# Shaping a nanobody against a PIN domain nuclease

Our target is a PIN domain nuclease from an alphaproteobacterial toxin-antitoxin system.

Target sequence: MSVVLDTNVLVWALEGDKALGSRAARLIDQAVIGGVAHVSAISFWELGLRIREGKFGLAIPLSDWRAQVLRLGVREVPVDGTIGVTASELQDLHFDPTDRLIVATALRLGASLATSDARLLAWKGPLACIDARV

Starting nanobody, numbered sequentially along the chain: QLQLVESGGGLVQPGGSLRLSCEASGFPVSLLSVGWYRQAPGKQRELVAFIFKKGPLLYADSVKGRFTISRDNAKNTVYLQMNSLRPEDTAIYYCAASRFSGGTSDVYWGKGTPVTVSS

Every structure and every change in binding here comes from a computational model, and none is measured.

## CDR3 and the target loop from F56 to A59

We begin with F100V in the binder's CDR3, where the phenylalanine rests against target V11, E15, F56 and L58. The result is a large predicted loss, so the starting design remains the current lead. The model cannot place this variant reliably. Valine is probably too short to bridge the target's helix and loop as the ring does.

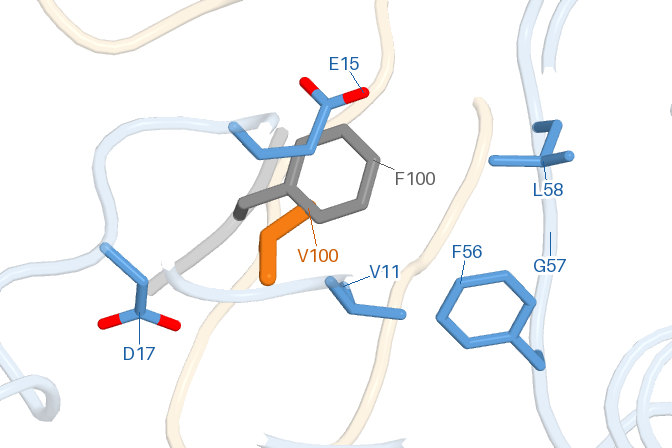
F100V near target V11, E15, F56 and L58, with the old side chain gray, the new one orange and target residues blue. Each close-up shows one of several predicted models, with close polar atoms joined by dashes; the discussion ignores those that don't recur across predictions.

Next come S98N and S101G together. Binder S98 hydrogen-bonds to the backbone of target A59, while S101 only grazes target D17. This variant comes out ahead in the prediction and becomes the current lead. N98 bonds to the backbone of both G57 and A59 on the target and lies against its L58 and A59, whereas G101 still hardly meets D17. The longer amide is the likelier contributor, though the pair does not separate the two effects.

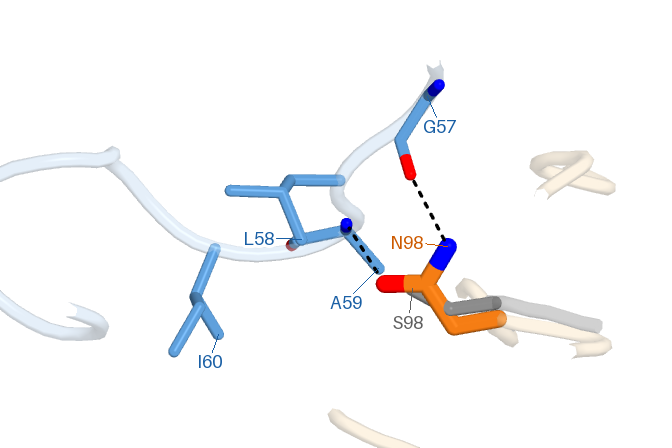
S98N beside target G57, L58, A59 and I60.

Now we combine N98S with F100V, changing both the asparagine that holds the target loop and the ring that spans target V11, E15, F56 and L58. Binding is predicted to weaken sharply. S98 keeps only its bond to target A59, V100 reaches only target E15, and binder K53 and G103 lose their bonds to target G16 and D17. Shortening both side chains appears to loosen even their surroundings.

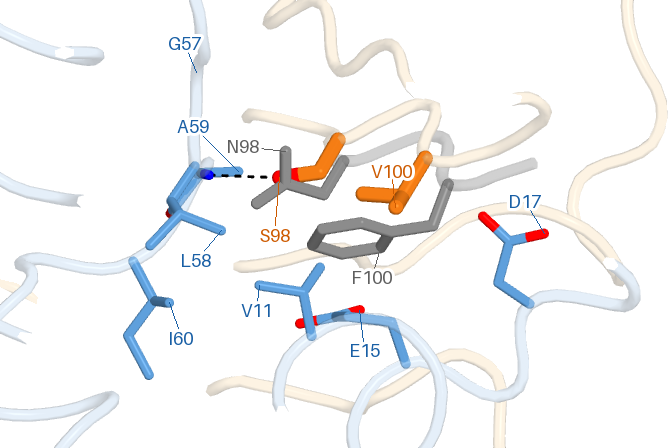
F100V and N98S with target V11, E15, D17 and G57 through I60.

What about A97L? This CDR3 alanine makes only glancing contact with target A59. The variant is less likely to bind, by the model, and we keep alanine. Leucine finds no lasting partner on the target, although the backbone of binder G101 gains a bond to target D17. The contacts do not explain the loss; perhaps the extra bulk disturbs the base of CDR3.

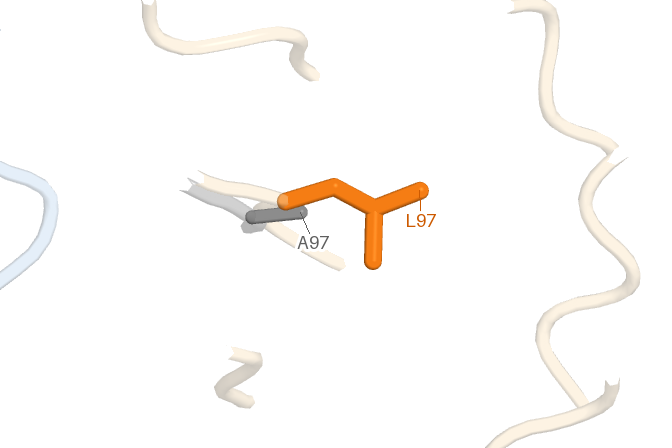
A97L, with no target residue close enough to be drawn.

One position earlier, A96M replaces another alanine that just brushes target A59. Here the prediction is a large loss, and no dependable bound arrangement emerges. Since alanine offers so little direct contact, a reasonable inference is that methionine needs room this position does not have.

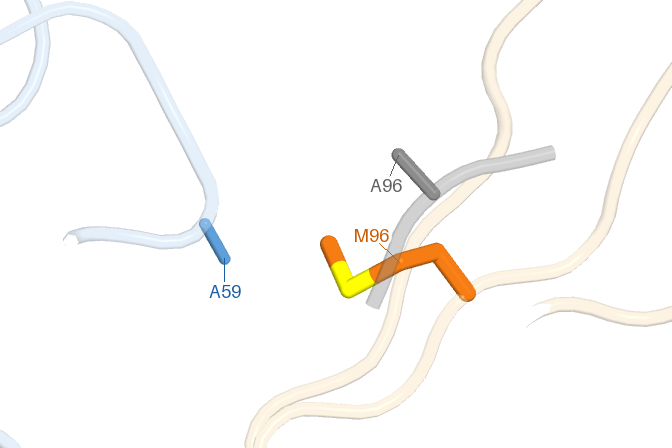
A96M near target A59.

## CDR2, CDR3 and the target helices

Moving to CDR2, F52S replaces a ring that sits on target I60 and Q68. It is predicted to destabilize the complex greatly. Serine scarcely reaches Q68, and binder Y37 and F50 stop packing against target A59, even as the backbone of binder P56 gains a bond to Q68. The ring seems both to cover nonpolar surface and to keep its neighbors seated.

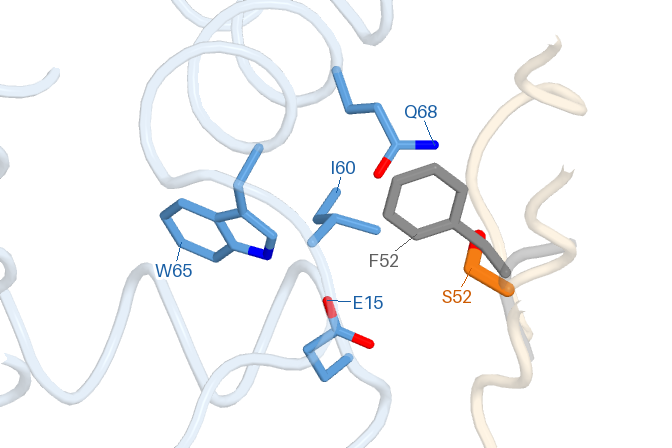
F52S among target E15, I60, W65 and Q68.

Back in CDR3, we pair F100V with G103E. Binder F100 covers target V11, E15, F56 and L58, and the backbone of G103 bonds to target D17. The pair comes out far behind in the prediction. V100 touches only target E15 and D17, while E103 gives up the backbone bond and skims target N8 and F56. New contacts from binder F52 to target L14 and from binder G102 to target W12 do not compensate. Every variant carrying F100V has fared badly, which points to a need for the larger side chain.

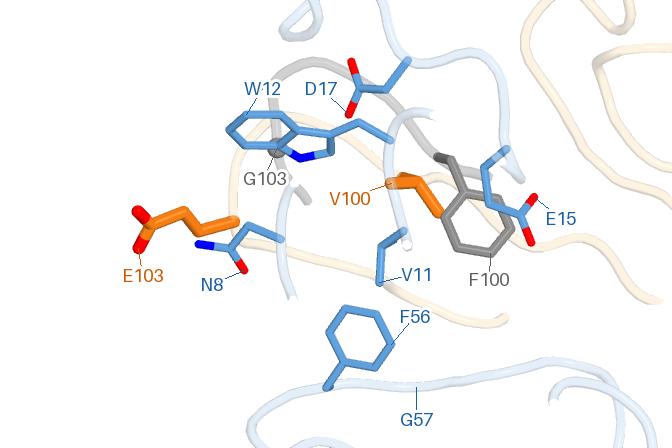
F100V and G103E with target N8, V11, W12, E15, D17 and F56.

Consider F50I with L58M, both in CDR2. Binder F50 lies against target A59 and I60, and the binder's own L58 against target D64. By the model, this variant is much less likely to bind, and its position on the target is uncertain. Losing the broad aromatic face may be responsible, but we cannot separate that from the more flexible methionine.

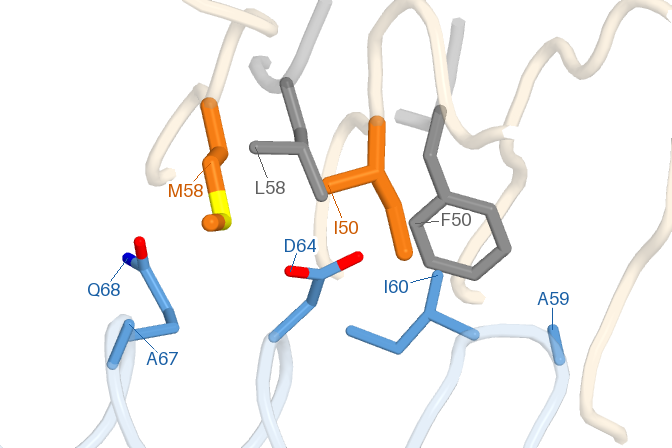
Binder F50I and L58M near target A59, I60, D64 and Q68.

A97L now returns alongside S105A. Binder A97 has only its faint contact with target A59. S105 leans on target F56 and bonds to the backbone of target G57 through both its own backbone and its hydroxyl. We get a large predicted loss. L97 again has no steady partner, and A105 touches target F56 and G57 and keeps the backbone bond, but has no hydroxyl to offer. Binder Y37 gains a bond to the backbone of target I60. Because A97L alone costs less, the missing hydroxyl probably adds to the damage.

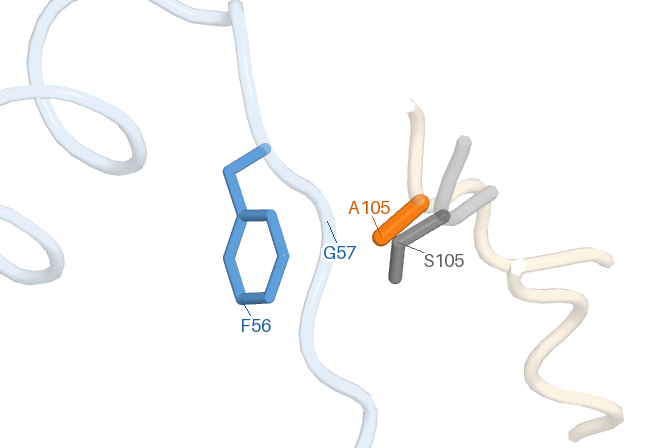
S105A beside target F56 and G57.

Next is L58I alone, at the binder leucine that rests on target D64. This substitution is predicted to strengthen binding, and it joins S98N and S101G in the current lead. Isoleucine only lightly touches target I60 and D64. The backbone of binder G101 gains a bond to target D17, but that also happens with A97L, so the contacts give no clear explanation. Possibly a beta-branched residue suits this strand of the nanobody.

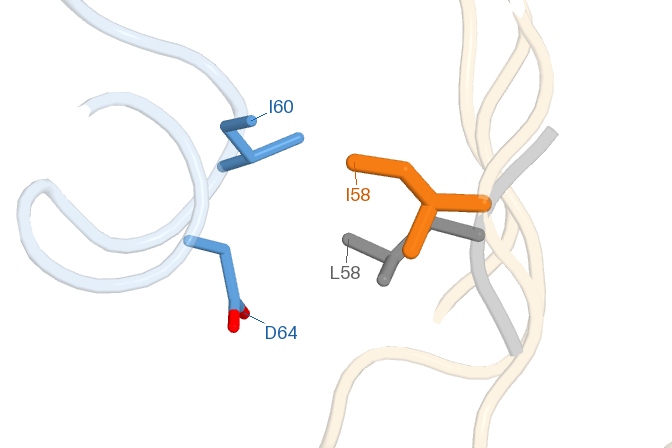
Binder L58I next to target I60 and D64.

## The edges of the site, near target G16, G57 and Q68

Take K54Q with S105H. Binder K54 bonds to the backbone of target A13 and lies along E15 and G16, while S105 touches target F56 and holds G57 by backbone and side chain. The variant comes out behind the current lead in the prediction. Q54 keeps the packing but loses the A13 bond, and H105 loses the side-chain bond to G57. Binder F100 slips off target V11 and L58, although binder L47 picks up target P61. Either lost hydrogen bond could matter, as could the disturbed ring.

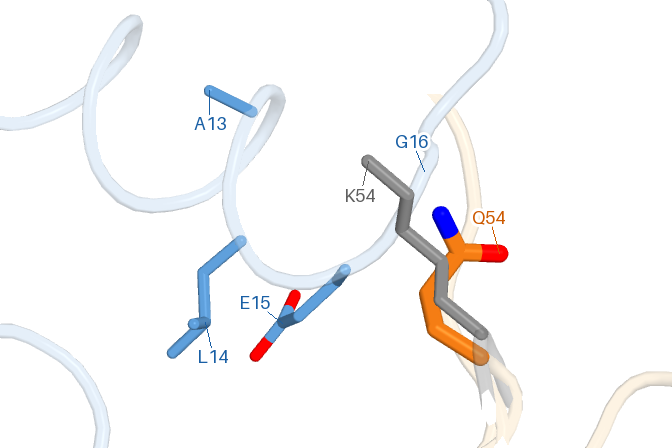
K54Q beside target A13, L14, E15 and G16.

Now we change charges with F50R and K54D. Binder F50 covers target A59 and I60, and K54 meets target A13, E15 and G16. The complex is predicted to be strongly destabilized, and the model settles on no clear arrangement. Chemistry suggests two possible problems: arginine brings a charge to a nonpolar patch, and aspartate sits near acidic E15 with no side-chain donor for A13.

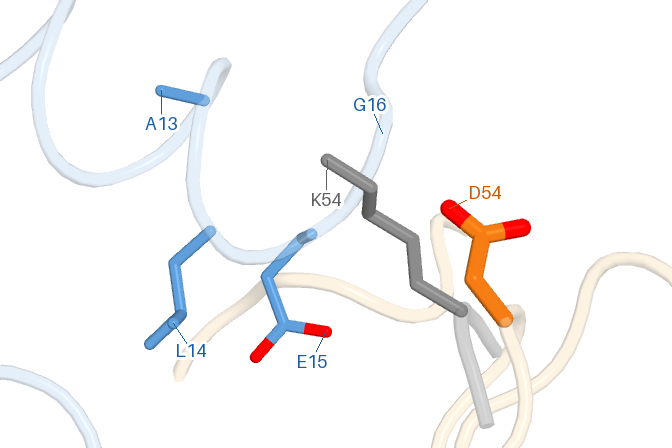
K54D, laid onto the earlier design's pose, with target A13 through G16.

S105N then changes only the serine that touches target F56 and bonds to G57. The outcome is a predicted loss, so serine stays. Asparagine contacts both residues and still bonds to G57, but the backbone-to-backbone bond disappears. Binder F100 also loses target L58, while L47 again gains target P61. Of the residues tried here, only serine makes both kinds of bond to G57, plausibly because it is small as well as polar.

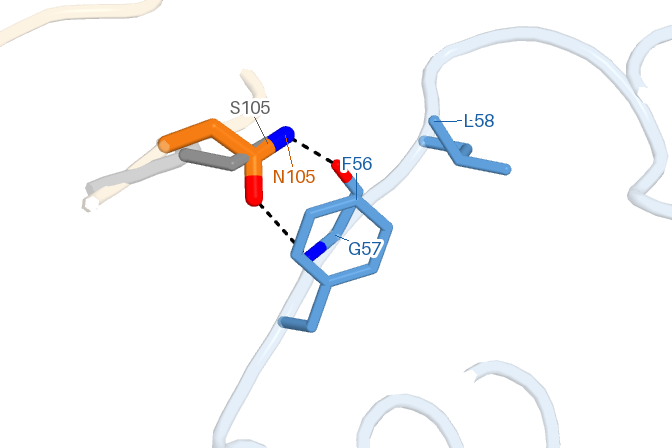
S105N with target F56, G57 and L58.

In CDR2, P56F replaces a proline that hardly reaches target Q68. This brings a predicted gain, and we carry it into the current lead. The binder's new F56 lies against target Q68 and L72, and binder L47 adds contact with target P61. The ring probably helps by covering helix surface that proline leaves exposed.

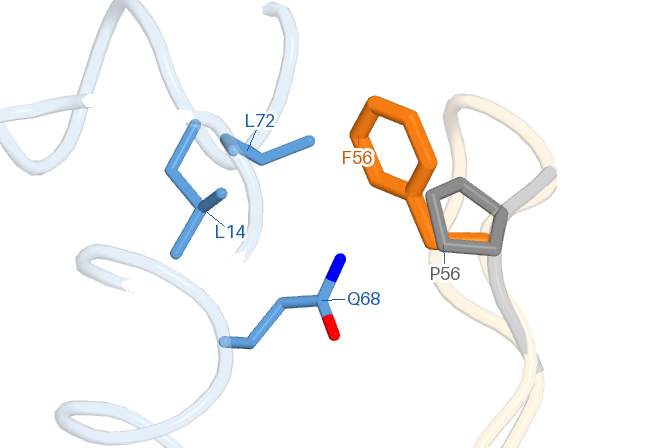
Binder P56F near target L14, Q68 and L72.

What happens with K54R, at the lysine that bonds to target A13 and runs along E15 and G16? Predicted binding is essentially unchanged, and the current lead keeps lysine. Arginine makes the same contacts, and binder F56 additionally touches target L14. Either long, positive hydrogen-bond donor seems to serve.

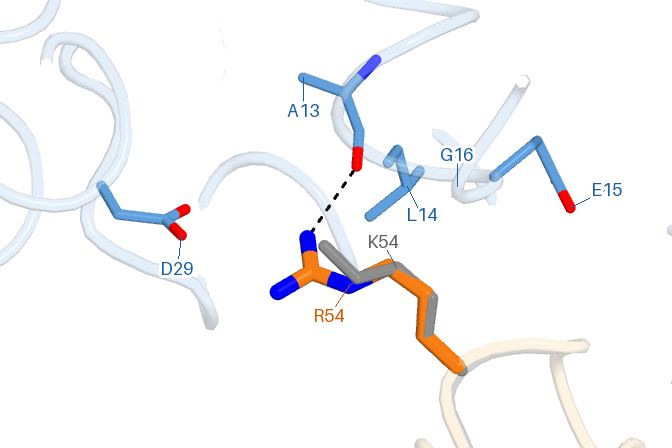
K54R with target A13 through G16 and D29.

We turn to K53F with V107N. Binder K53 bonds to the backbone of target G16, and V107 in CDR3 nestles against target G57, L58 and A59. Together they are predicted to weaken binding severely, leaving no trustworthy structure to inspect. Phenylalanine cannot donate a side-chain hydrogen bond, and asparagine puts a polar group into a nonpolar contact, so either could be responsible.

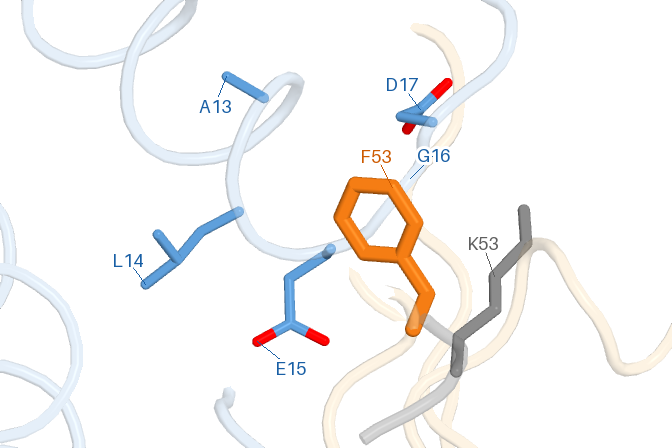
K53F beside target A13 through D17.

## The whole interface

The best design carries P56F, L58I, S98N and S101G. It comes out far ahead of the start in the prediction, with a confidently modelled interface.

Final sequence: QLQLVESGGGLVQPGGSLRLSCEASGFPVSLLSVGWYRQAPGKQRELVAFIFKKGFLIYADSVKGRFTISRDNAKNTVYLQMNSLRPEDTAIYYCAANRFGGGTSDVYWGKGTPVTVSS

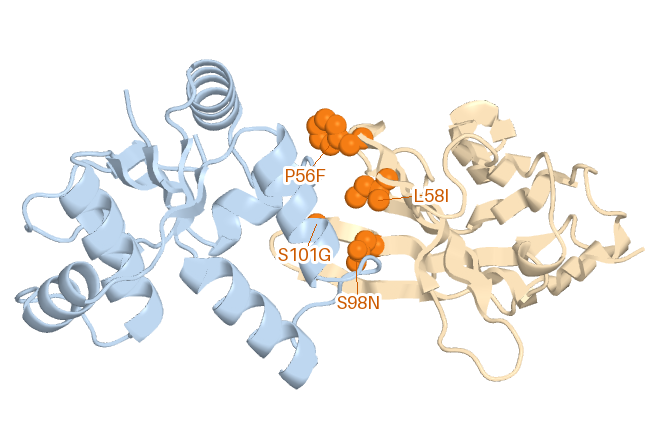
The final complex, with the target pale blue, the binder pale orange and side chains that differ from the start as orange spheres.

So what does this target want? The predictions favor aromatic cover for its nonpolar surface: binder F100 across target V11, F56 and L58, binder F52 around target I60, W65 and Q68, and binder F56 on target Q68 and L72. Binder F50 and V107 also look worth keeping, though they change only in paired substitutions. Framework Y37 and L47 contact target A59 through P61 and remain untested.

The predictions also favor hydrogen bonds to the target's exposed backbone. On the binder, that means asparagine at 98, introduced together with glycine at 101, and serine at 105 for the target's G57 to A59 stretch. It means lysine or arginine at 54 for target A13, and probably lysine at 53 for target G16. Isoleucine is preferred to leucine at binder position 58, for unclear reasons.

By the model, we should avoid shrinking the rings at binder positions 52 and 100, adding bulk at 96 or 97, and replacing the serine at 105. More tentatively, we should keep charged or polar groups away from 50 and 107, and acidic side chains away from 54.